# Mutating a minibinder against a DUF1797 protein

The target was a DUF1797 domain-containing protein from Lactobacillales: MTSSQLVAIIKRLEAMTEATDNEIQVRRFEKEGVEKCTVTYDKSTETFELTETDTQQHYQFDNIDIVAMEIYDLIQ

The starting design was a 93-residue minibinder: SLFDEEDVERAARRLARATKLFAKNNPGESDAEIKAYQMNAIPSMGRTLGARSSREQKEFVRQFRSIVESRVRGEFGKHYPILEAAIEELLAQ

Predicted structure:
């Protein structure tokens, strides 16, 4: 894993936490044009929710490093 | 048990990688700071896998320890003794 891809993922997630508007922040992550997951952020609980596209299962993460690694693994 | 073994093993392997990256990116890092990093991450992974109560969190930590000891120990390498101390403190709380 190169540090630039993981850093890019972390920076995208950080931008979600820094948004000041009331709109729901959603990020889509893809492998070769195919969506693997989407991630939303709930500011009130400081929690990311990852939805895995293939299974439609939802997972909540309150540690940004851990969700970033989940995303990284899903898009390889 | 309350937690799927494959999910716990995946969590353990992620922590091993996260620990190496944390230490690499913070080369002056003391063992205490690495331990604090792990002590923050382990309960977070338990919550991700559905642990809600204090009892469920302790159960996650026990299962996490068991999986690391049997399947993931080598991936922690020199950080394994630090992880043991982190787990011991979490179980004592």
């Amino acid at each position: 894993m190169t540090s630039s891809q993981l850093v890019a993922i972390i920076k995208r997630l950080e931008a979600m936490t820094e948004a000041t508007d009331n709109e729901i922040q959603v990020r889509r992550f893809e492998k070769e044009g195919v969506e693997k997951c989407t991630v939303t952020y709930d500011k009130s609980t400081e929690t990311f929710e990852l939805t895995e596209t293939d299974t439609q299962q939802h997972y909540q993460f309150d540690n940004i490093d851990i969700v970033a690694m989940e995303i990284y693994d899903l898009i390889q | 048990s309350l937690f799927d073994e494959e999910d716990v093993e995946r969590a353990a392997r992620r922590l091993a990688r996260a620990t190496k990256l944390f230490a690499k990116n913070n080369p002056g890092e003391s063992d205490a700071e690495i331990k604090a990093y792990q002590m923050n991450a382990i309960p977070s992974m338990g919550r991700t896998l559905g642990a809600r109560s204090s009892r469920e969190q302790k159960e996650f930590v026990r299962q996490f320890r068991s999986i690391v000891e049997s399947r993931v120990r080598g991936e922690f390498g020199k950080h394994y003794p630090i992880l043991e101390a982190a787990i011991e403190e979490l179980l004592a709380q």

The binder's first two helices faced an acidic site. On the target, a strand carrying Gln60 and Phe61 led through a loop, Asp62 and Asn63, into a helix where Asp65, Glu70 and Asp73 surrounded the hydrophobic Ile66 and Met69. The target's N-terminal helix lay alongside.

Every structure and every shift in binding came from computation, not measurement. Each mutant was built on, and compared with, the best design so far, which I'll call the working design.

## Ala41Glu

Ala41, on binder helix 2, only grazed target Asn63. With glutamate there, predicted engagement was severely impaired.

No reliable binding pose emerged. A longer, negative side chain probably fitted poorly so close to an acidic surface.

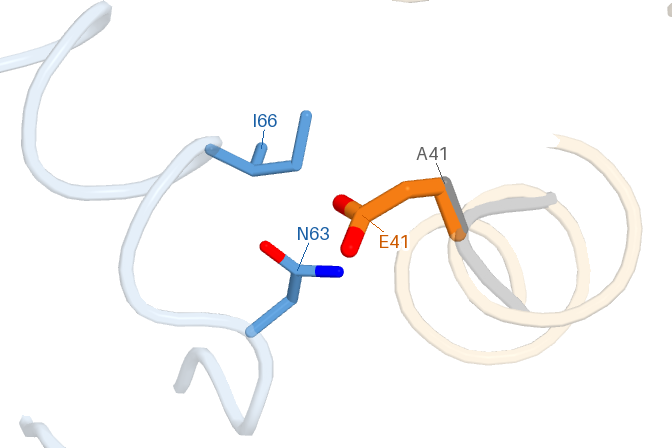
Ala41Glu is overlaid on the earlier pose near target Asn63 and Ile66, with the old side chain gray, the new one orange and target residues blue. In every panel, a dashed line is a polar contact in that particular model; the text follows the consensus of the predictions, so the two can differ.

## Arg10Lys + Thr48Leu

Arg10, on binder helix 1, brushed target Glu70, while Thr48, on helix 2, hydrogen-bonded to the target's Gln60 backbone and rested against Phe61. This mutant showed a large loss of predicted affinity.

It could not be placed with confidence. Leucine lacks threonine's hydrogen-bonding hydroxyl, but either mutation could have been responsible.

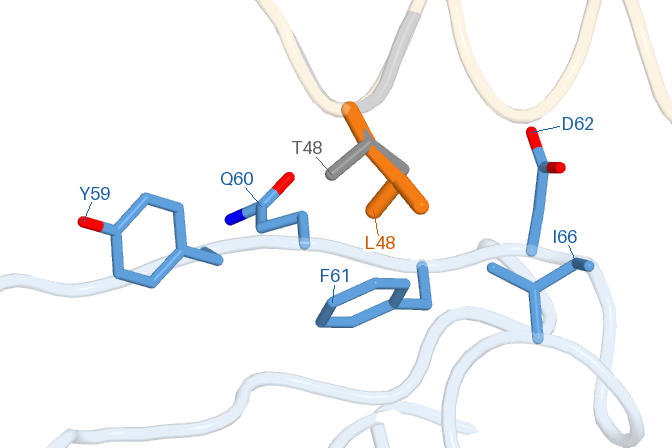
Thr48Leu is overlaid on the earlier pose beside target Gln60 and Phe61.

## Arg17Lys

Arg17, on binder helix 1, lay against target Met69 and formed a salt bridge with Asp73. With lysine, recognition was expected to continue essentially unaltered.

Lys17 still touched Met69, but the salt bridge disappeared, as did binder Leu21's contact with Met69. Neither seemed essential.

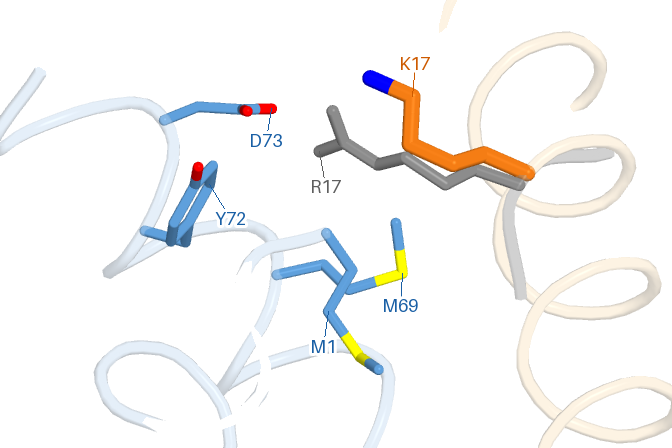
Arg17Lys is shown with target Met69 and Asp73.

## Thr48Ser

Binder Thr48 held the target strand at Gln60 and Phe61. The serine mutant was flagged as probably looser than the working design in the prediction.

Its pose was uncertain. Serine keeps the hydroxyl, so threonine's methyl group may have supplied packing or oriented the hydrogen bond.

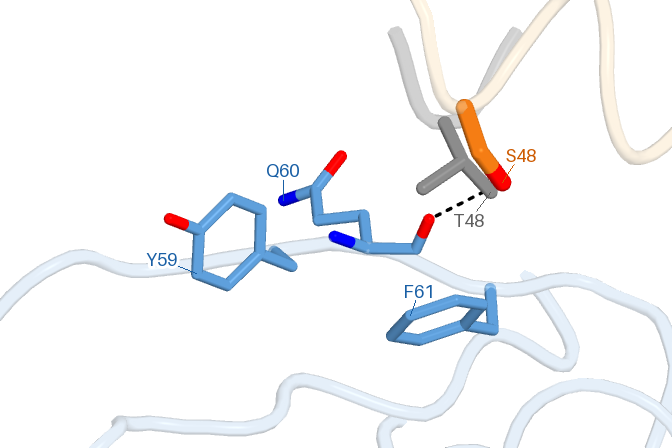
Thr48Ser is shown beside target Tyr59, Gln60 and Phe61.

## Ala18Leu

Ala18, on binder helix 1, scarcely reached target Met69. Leucine seemed to enhance modelled affinity greatly, and this became the working design.

Leu18 packed against target Asp65 and Met69, although binder Leu21 lost its Met69 contact. The larger hydrophobic side chain probably filled space that alanine had left empty.

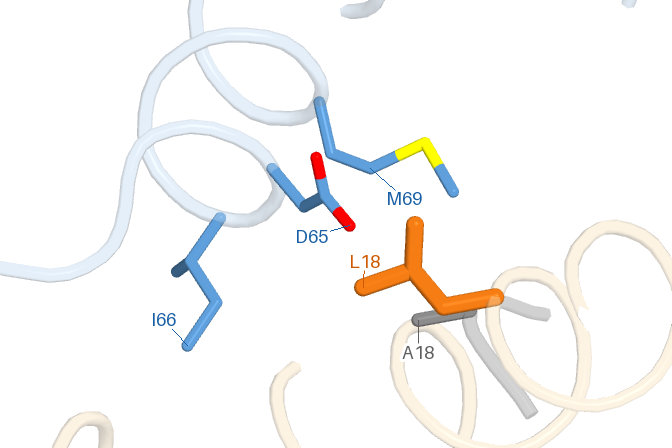
Ala18Leu is shown with target Asp65, Ile66 and Met69.

## Ser44Tyr

Ser44, on binder helix 2, hydrogen-bonded to Asp62 in the target loop. Carrying tyrosine, the binder was greatly impaired in predicted binding relative to the working design.

No dependable pose was found, perhaps because the ring needed more room than the loop allowed.

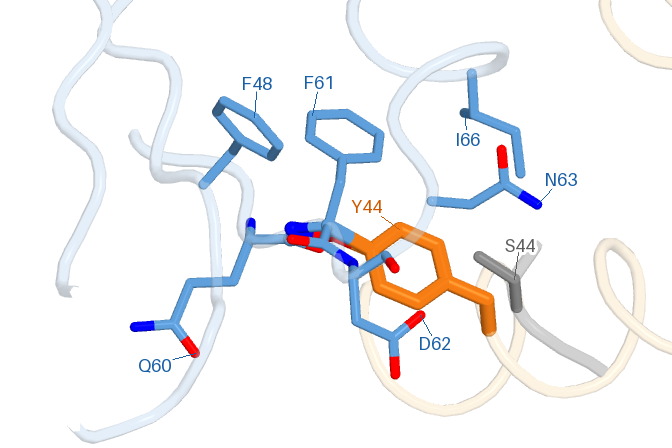
Ser44Tyr is shown near target Phe61, Asp62 and Asn63.

## Arg14His

Arg14, on binder helix 1, packed against target Met69 and Glu70 and made salt bridges to Glu70 and Asp73. When the binder took on histidine, its predicted engagement was enhanced, and the mutation was carried forward.

His14 kept the packing and hydrogen-bonded to both acids. Binder Arg10 gained a salt bridge to target Glu70 and Leu18 reached target Ile66, while binder Asn40 lost its hydrogen bond to Asn63. The compact ring may have let the helix settle more snugly.

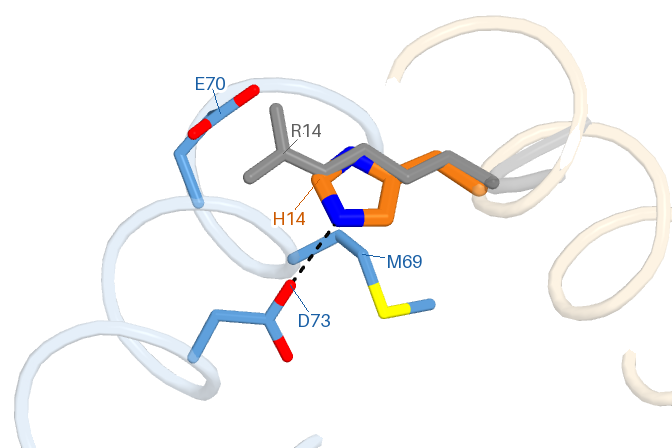
Arg14His is shown with target Met69, Glu70 and Asp73.

## Lys24Gln + Asn25Gln

Neither of these residues on binder helix 1 touched the target consistently. The mutant came out roughly at parity in predicted affinity and was not kept.

Gln24 made no lasting contact and Gln25 merely skimmed target Val7, which probably explained the indifference.

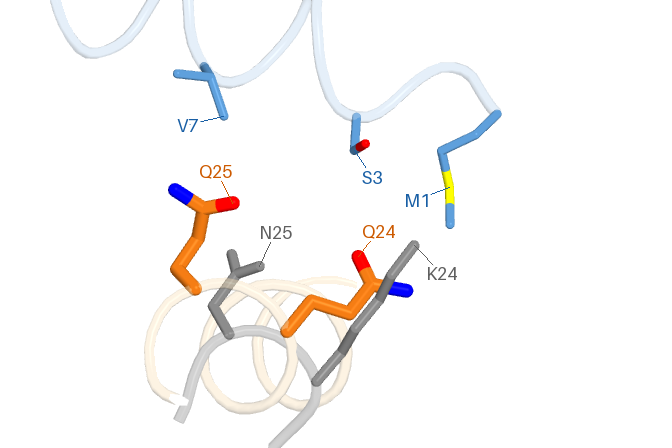
Lys24Gln + Asn25Gln is shown near target Met1, Ser3 and Val7.

## Asn40Glu

Asn40, on binder helix 2, now only brushed target Asn63. With glutamate, recognition was predicted to remain about the same.

Glu40 was similarly peripheral, and binder Arg17 picked up a contact with target Met1. This position apparently had room for a negative charge.

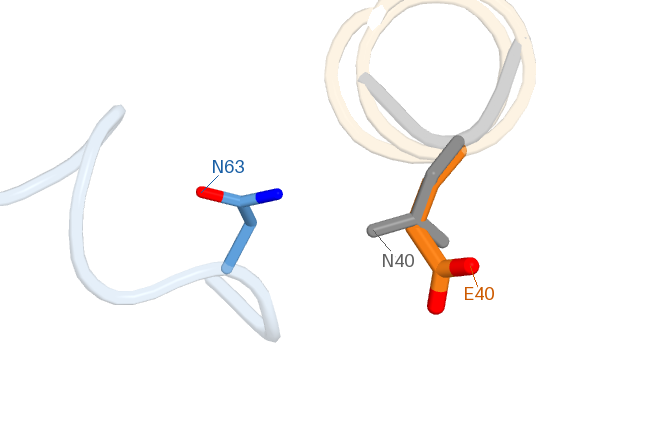
Asn40Glu is shown beside target Asn63.

## Ala41Gln + Arg47Phe

On binder helix 2, Ala41 lightly touched target Asn63 and Ile66, and Arg47 formed a salt bridge with target Asp62. The prediction flagged this pair as probably looser than the working design.

Gln41 hydrogen-bonded to Asn63, which binder Ser44 also touched, and Phe47 spread over target Thr47, Gln60, Phe61 and Asp62. But the salt bridge was gone, along with binder Leu18's packing against Ile66. Those losses may have outweighed the gains, though neither mutation could be singled out.

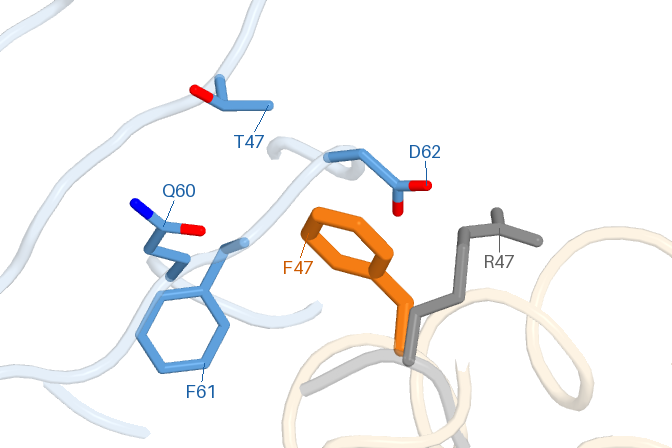
Arg47Phe is shown with target Thr47, Gln60, Phe61 and Asp62.

## Arg17Val + Asn25Gln

Binder Arg17 still touched target Met69 and paired with Asp73, whereas binder Asn25 had no steady partner. Together, the mutations appeared to enhance computed affinity, and both joined the working design.

Val17 kept the Met69 contact without the salt bridge, and Gln25 grazed target Val7. Binder Leu21 gained packing against Val7 and Lys24 a hydrogen bond to target Ser3, while His14 lost its hydrogen bond to target Glu70. A shorter residue 17 may have let helix 1 approach the target's N-terminal helix, but valine was never tested alone.

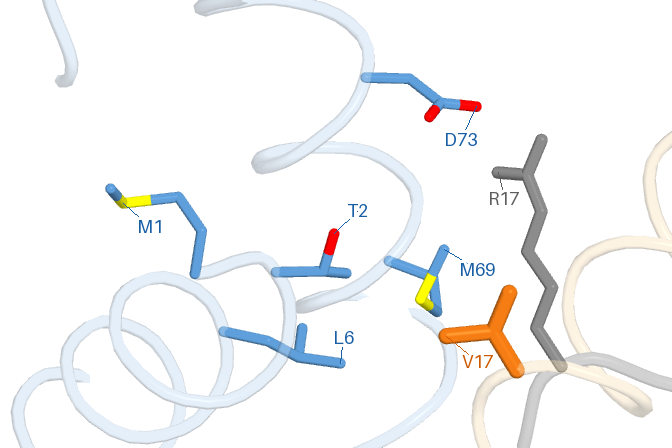
Arg17Val is shown near target Leu6, Met69 and Asp73.

## Ser44Arg + Glu84Val

Binder Ser44 hydrogen-bonded to target Asp62, and Glu84, on binder helix 4, had no stable target contact. Carrying both mutations, the binder fell far below the working design in predicted binding.

Arg44 made a salt bridge and a backbone hydrogen bond with Asp62 and touched Asn63, yet binder Leu18 lost target Ile66. Arginine's bulk may have shifted the binder, though an effect of Glu84Val could not be excluded.

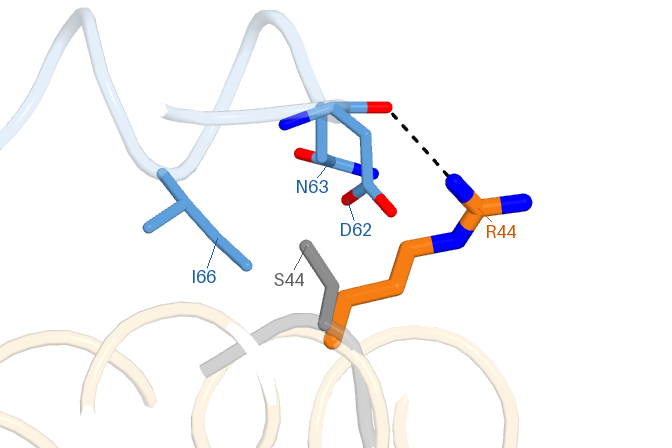
Ser44Arg is shown with target Asp62, Asn63 and Ile66.

## Arg10His + Val17Tyr

Binder Arg10 formed a salt bridge with target Glu70, and Val17 sat against target Met69. Once the binder took on this pair, its expected engagement was sharply impaired.

The complex could not be modelled confidently. Histidine may have forfeited the salt bridge, tyrosine may have crowded the interface, or both.

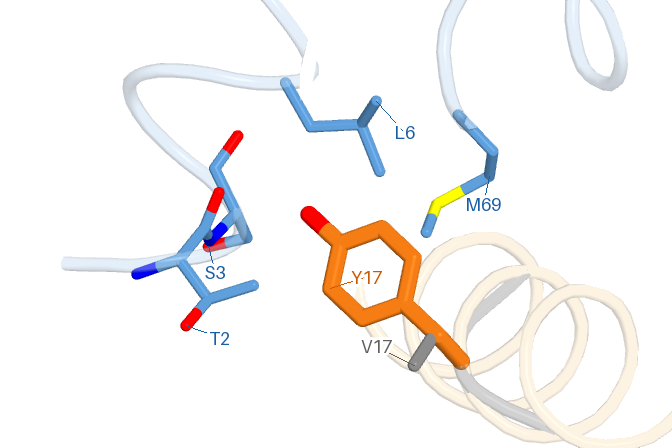
Val17Tyr is overlaid on the earlier pose near target Ser3, Leu6 and Met69.

## Ala41Phe

Binder Ala41 made only glancing contact with target Asn63 and Ile66. Phenylalanine brought a large loss of predicted affinity.

The ring packed against Ile66, but binder Leu18 lost that same partner, and His14 lost its packing against target Glu70 and Asp73. As the glutamate and glutamine mutants had also suggested, space here was probably tight.

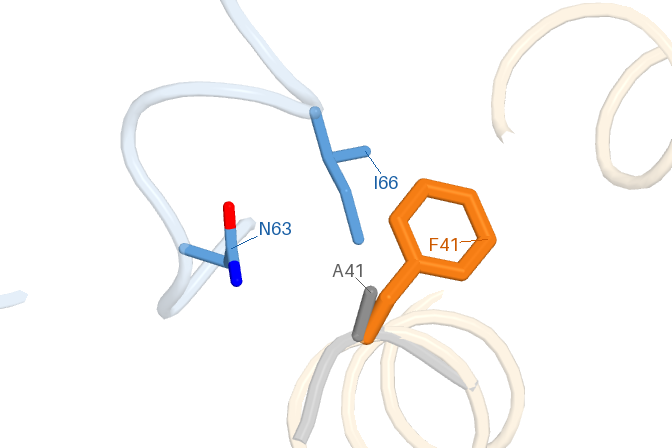
Ala41Phe is shown beside target Asn63 and Ile66.

## Leu18His

Binder Leu18 nestled among target Asp65, Ile66 and Met69. With histidine, recognition was predicted to deteriorate severely.

No trustworthy pose remained. A polar ring was presumably a poor match for this largely hydrophobic patch.

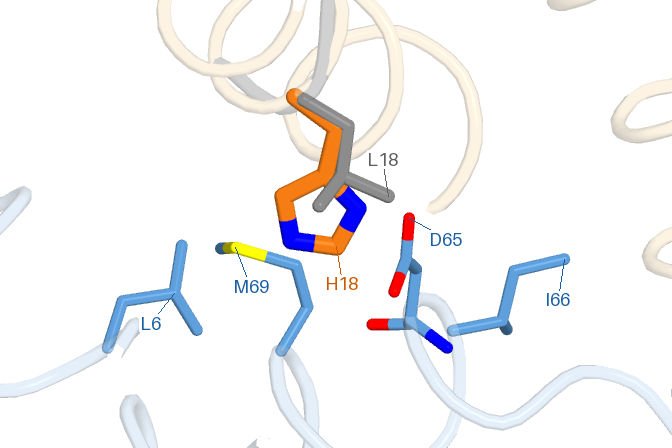
Leu18His is overlaid on the earlier pose among target Asp65, Ile66 and Met69.

## Leu21His

Leu21, on binder helix 1, leaned on target Leu6 and Val7. This mutant was flagged as probably indistinguishable from the working design in predicted binding, and leucine stayed.

His21 kept only the Leu6 contact, and binder Lys24 lost its hydrogen bond to target Ser3. This edge of the interface seemed forgiving.

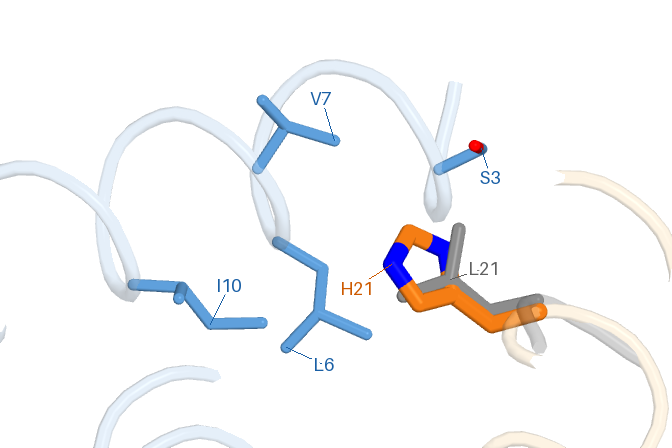
Leu21His is shown with target Ser3, Leu6 and Val7.

## Ser44Asn

Binder Ser44 still offered its hydroxyl to target Asp62. Asparagine seemed to diminish modelled affinity greatly.

Asn44 touched target Asn63 but made no hydrogen bond to Asp62. Even a modestly larger polar residue apparently could not reproduce serine's fit.

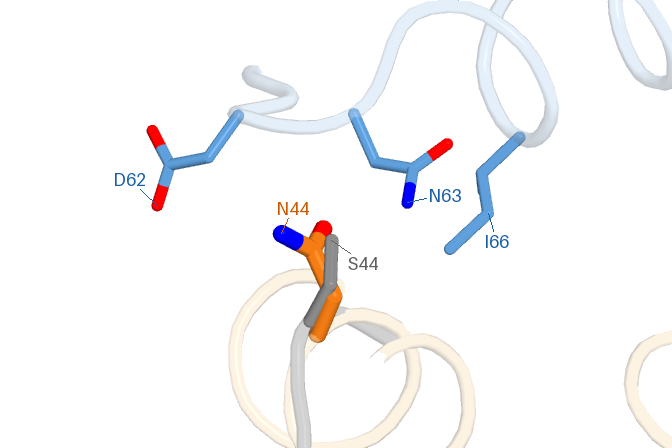
Ser44Asn is shown near target Asp62, Asn63 and Ile66.

## Arg14His + Arg17Val + Ala18Leu + Asn25Gln

The best design carried these four mutations and was predicted to bind far better than the start, with a confidently modelled interface.

Its sequence was: SLFDEEDVERAARHLAVLTKLFAKQNPGESDAEIKAYQMNAIPSMGRTLGARSSREQKEFVRQFRSIVESRVRGEFGKHYPILEAAIEELLAQ

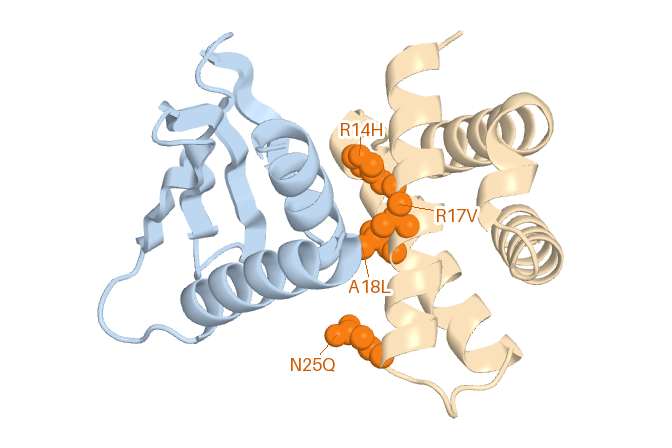
The final complex is shown with the target pale blue, the binder pale orange and the side chains that differ from the start as orange spheres.

So what did this target want? On binder helix 1, the predictions favored leucine at 18, covering target Asp65, Ile66 and Met69, far above alanine or histidine. Despite the acidic site, they preferred histidine to arginine at 14, facing target Glu70 and Asp73, and favored valine at 17 when paired with Gln25. Binder Arg10 supplied a salt bridge to Glu70, while positions 21 and 24 tolerated the substitutions tried.

On binder helix 2, the predictions favored small residues: alanine at 41, serine at 44 for target Asp62, and threonine at 48 for the target strand. Position 40 accepted asparagine or glutamate. Binder Tyr37 hydrogen-bonded to target Asp65, Met45 packed against target Ile66, and Arg47 paired with target Asp62, although none of these three was mutated alone.

The predictions argued against a polar ring at 18 and against larger side chains at 41 or 44. Even when those larger residues made new contacts, binder Leu18 lost its hold on target Ile66 and predicted binding fell.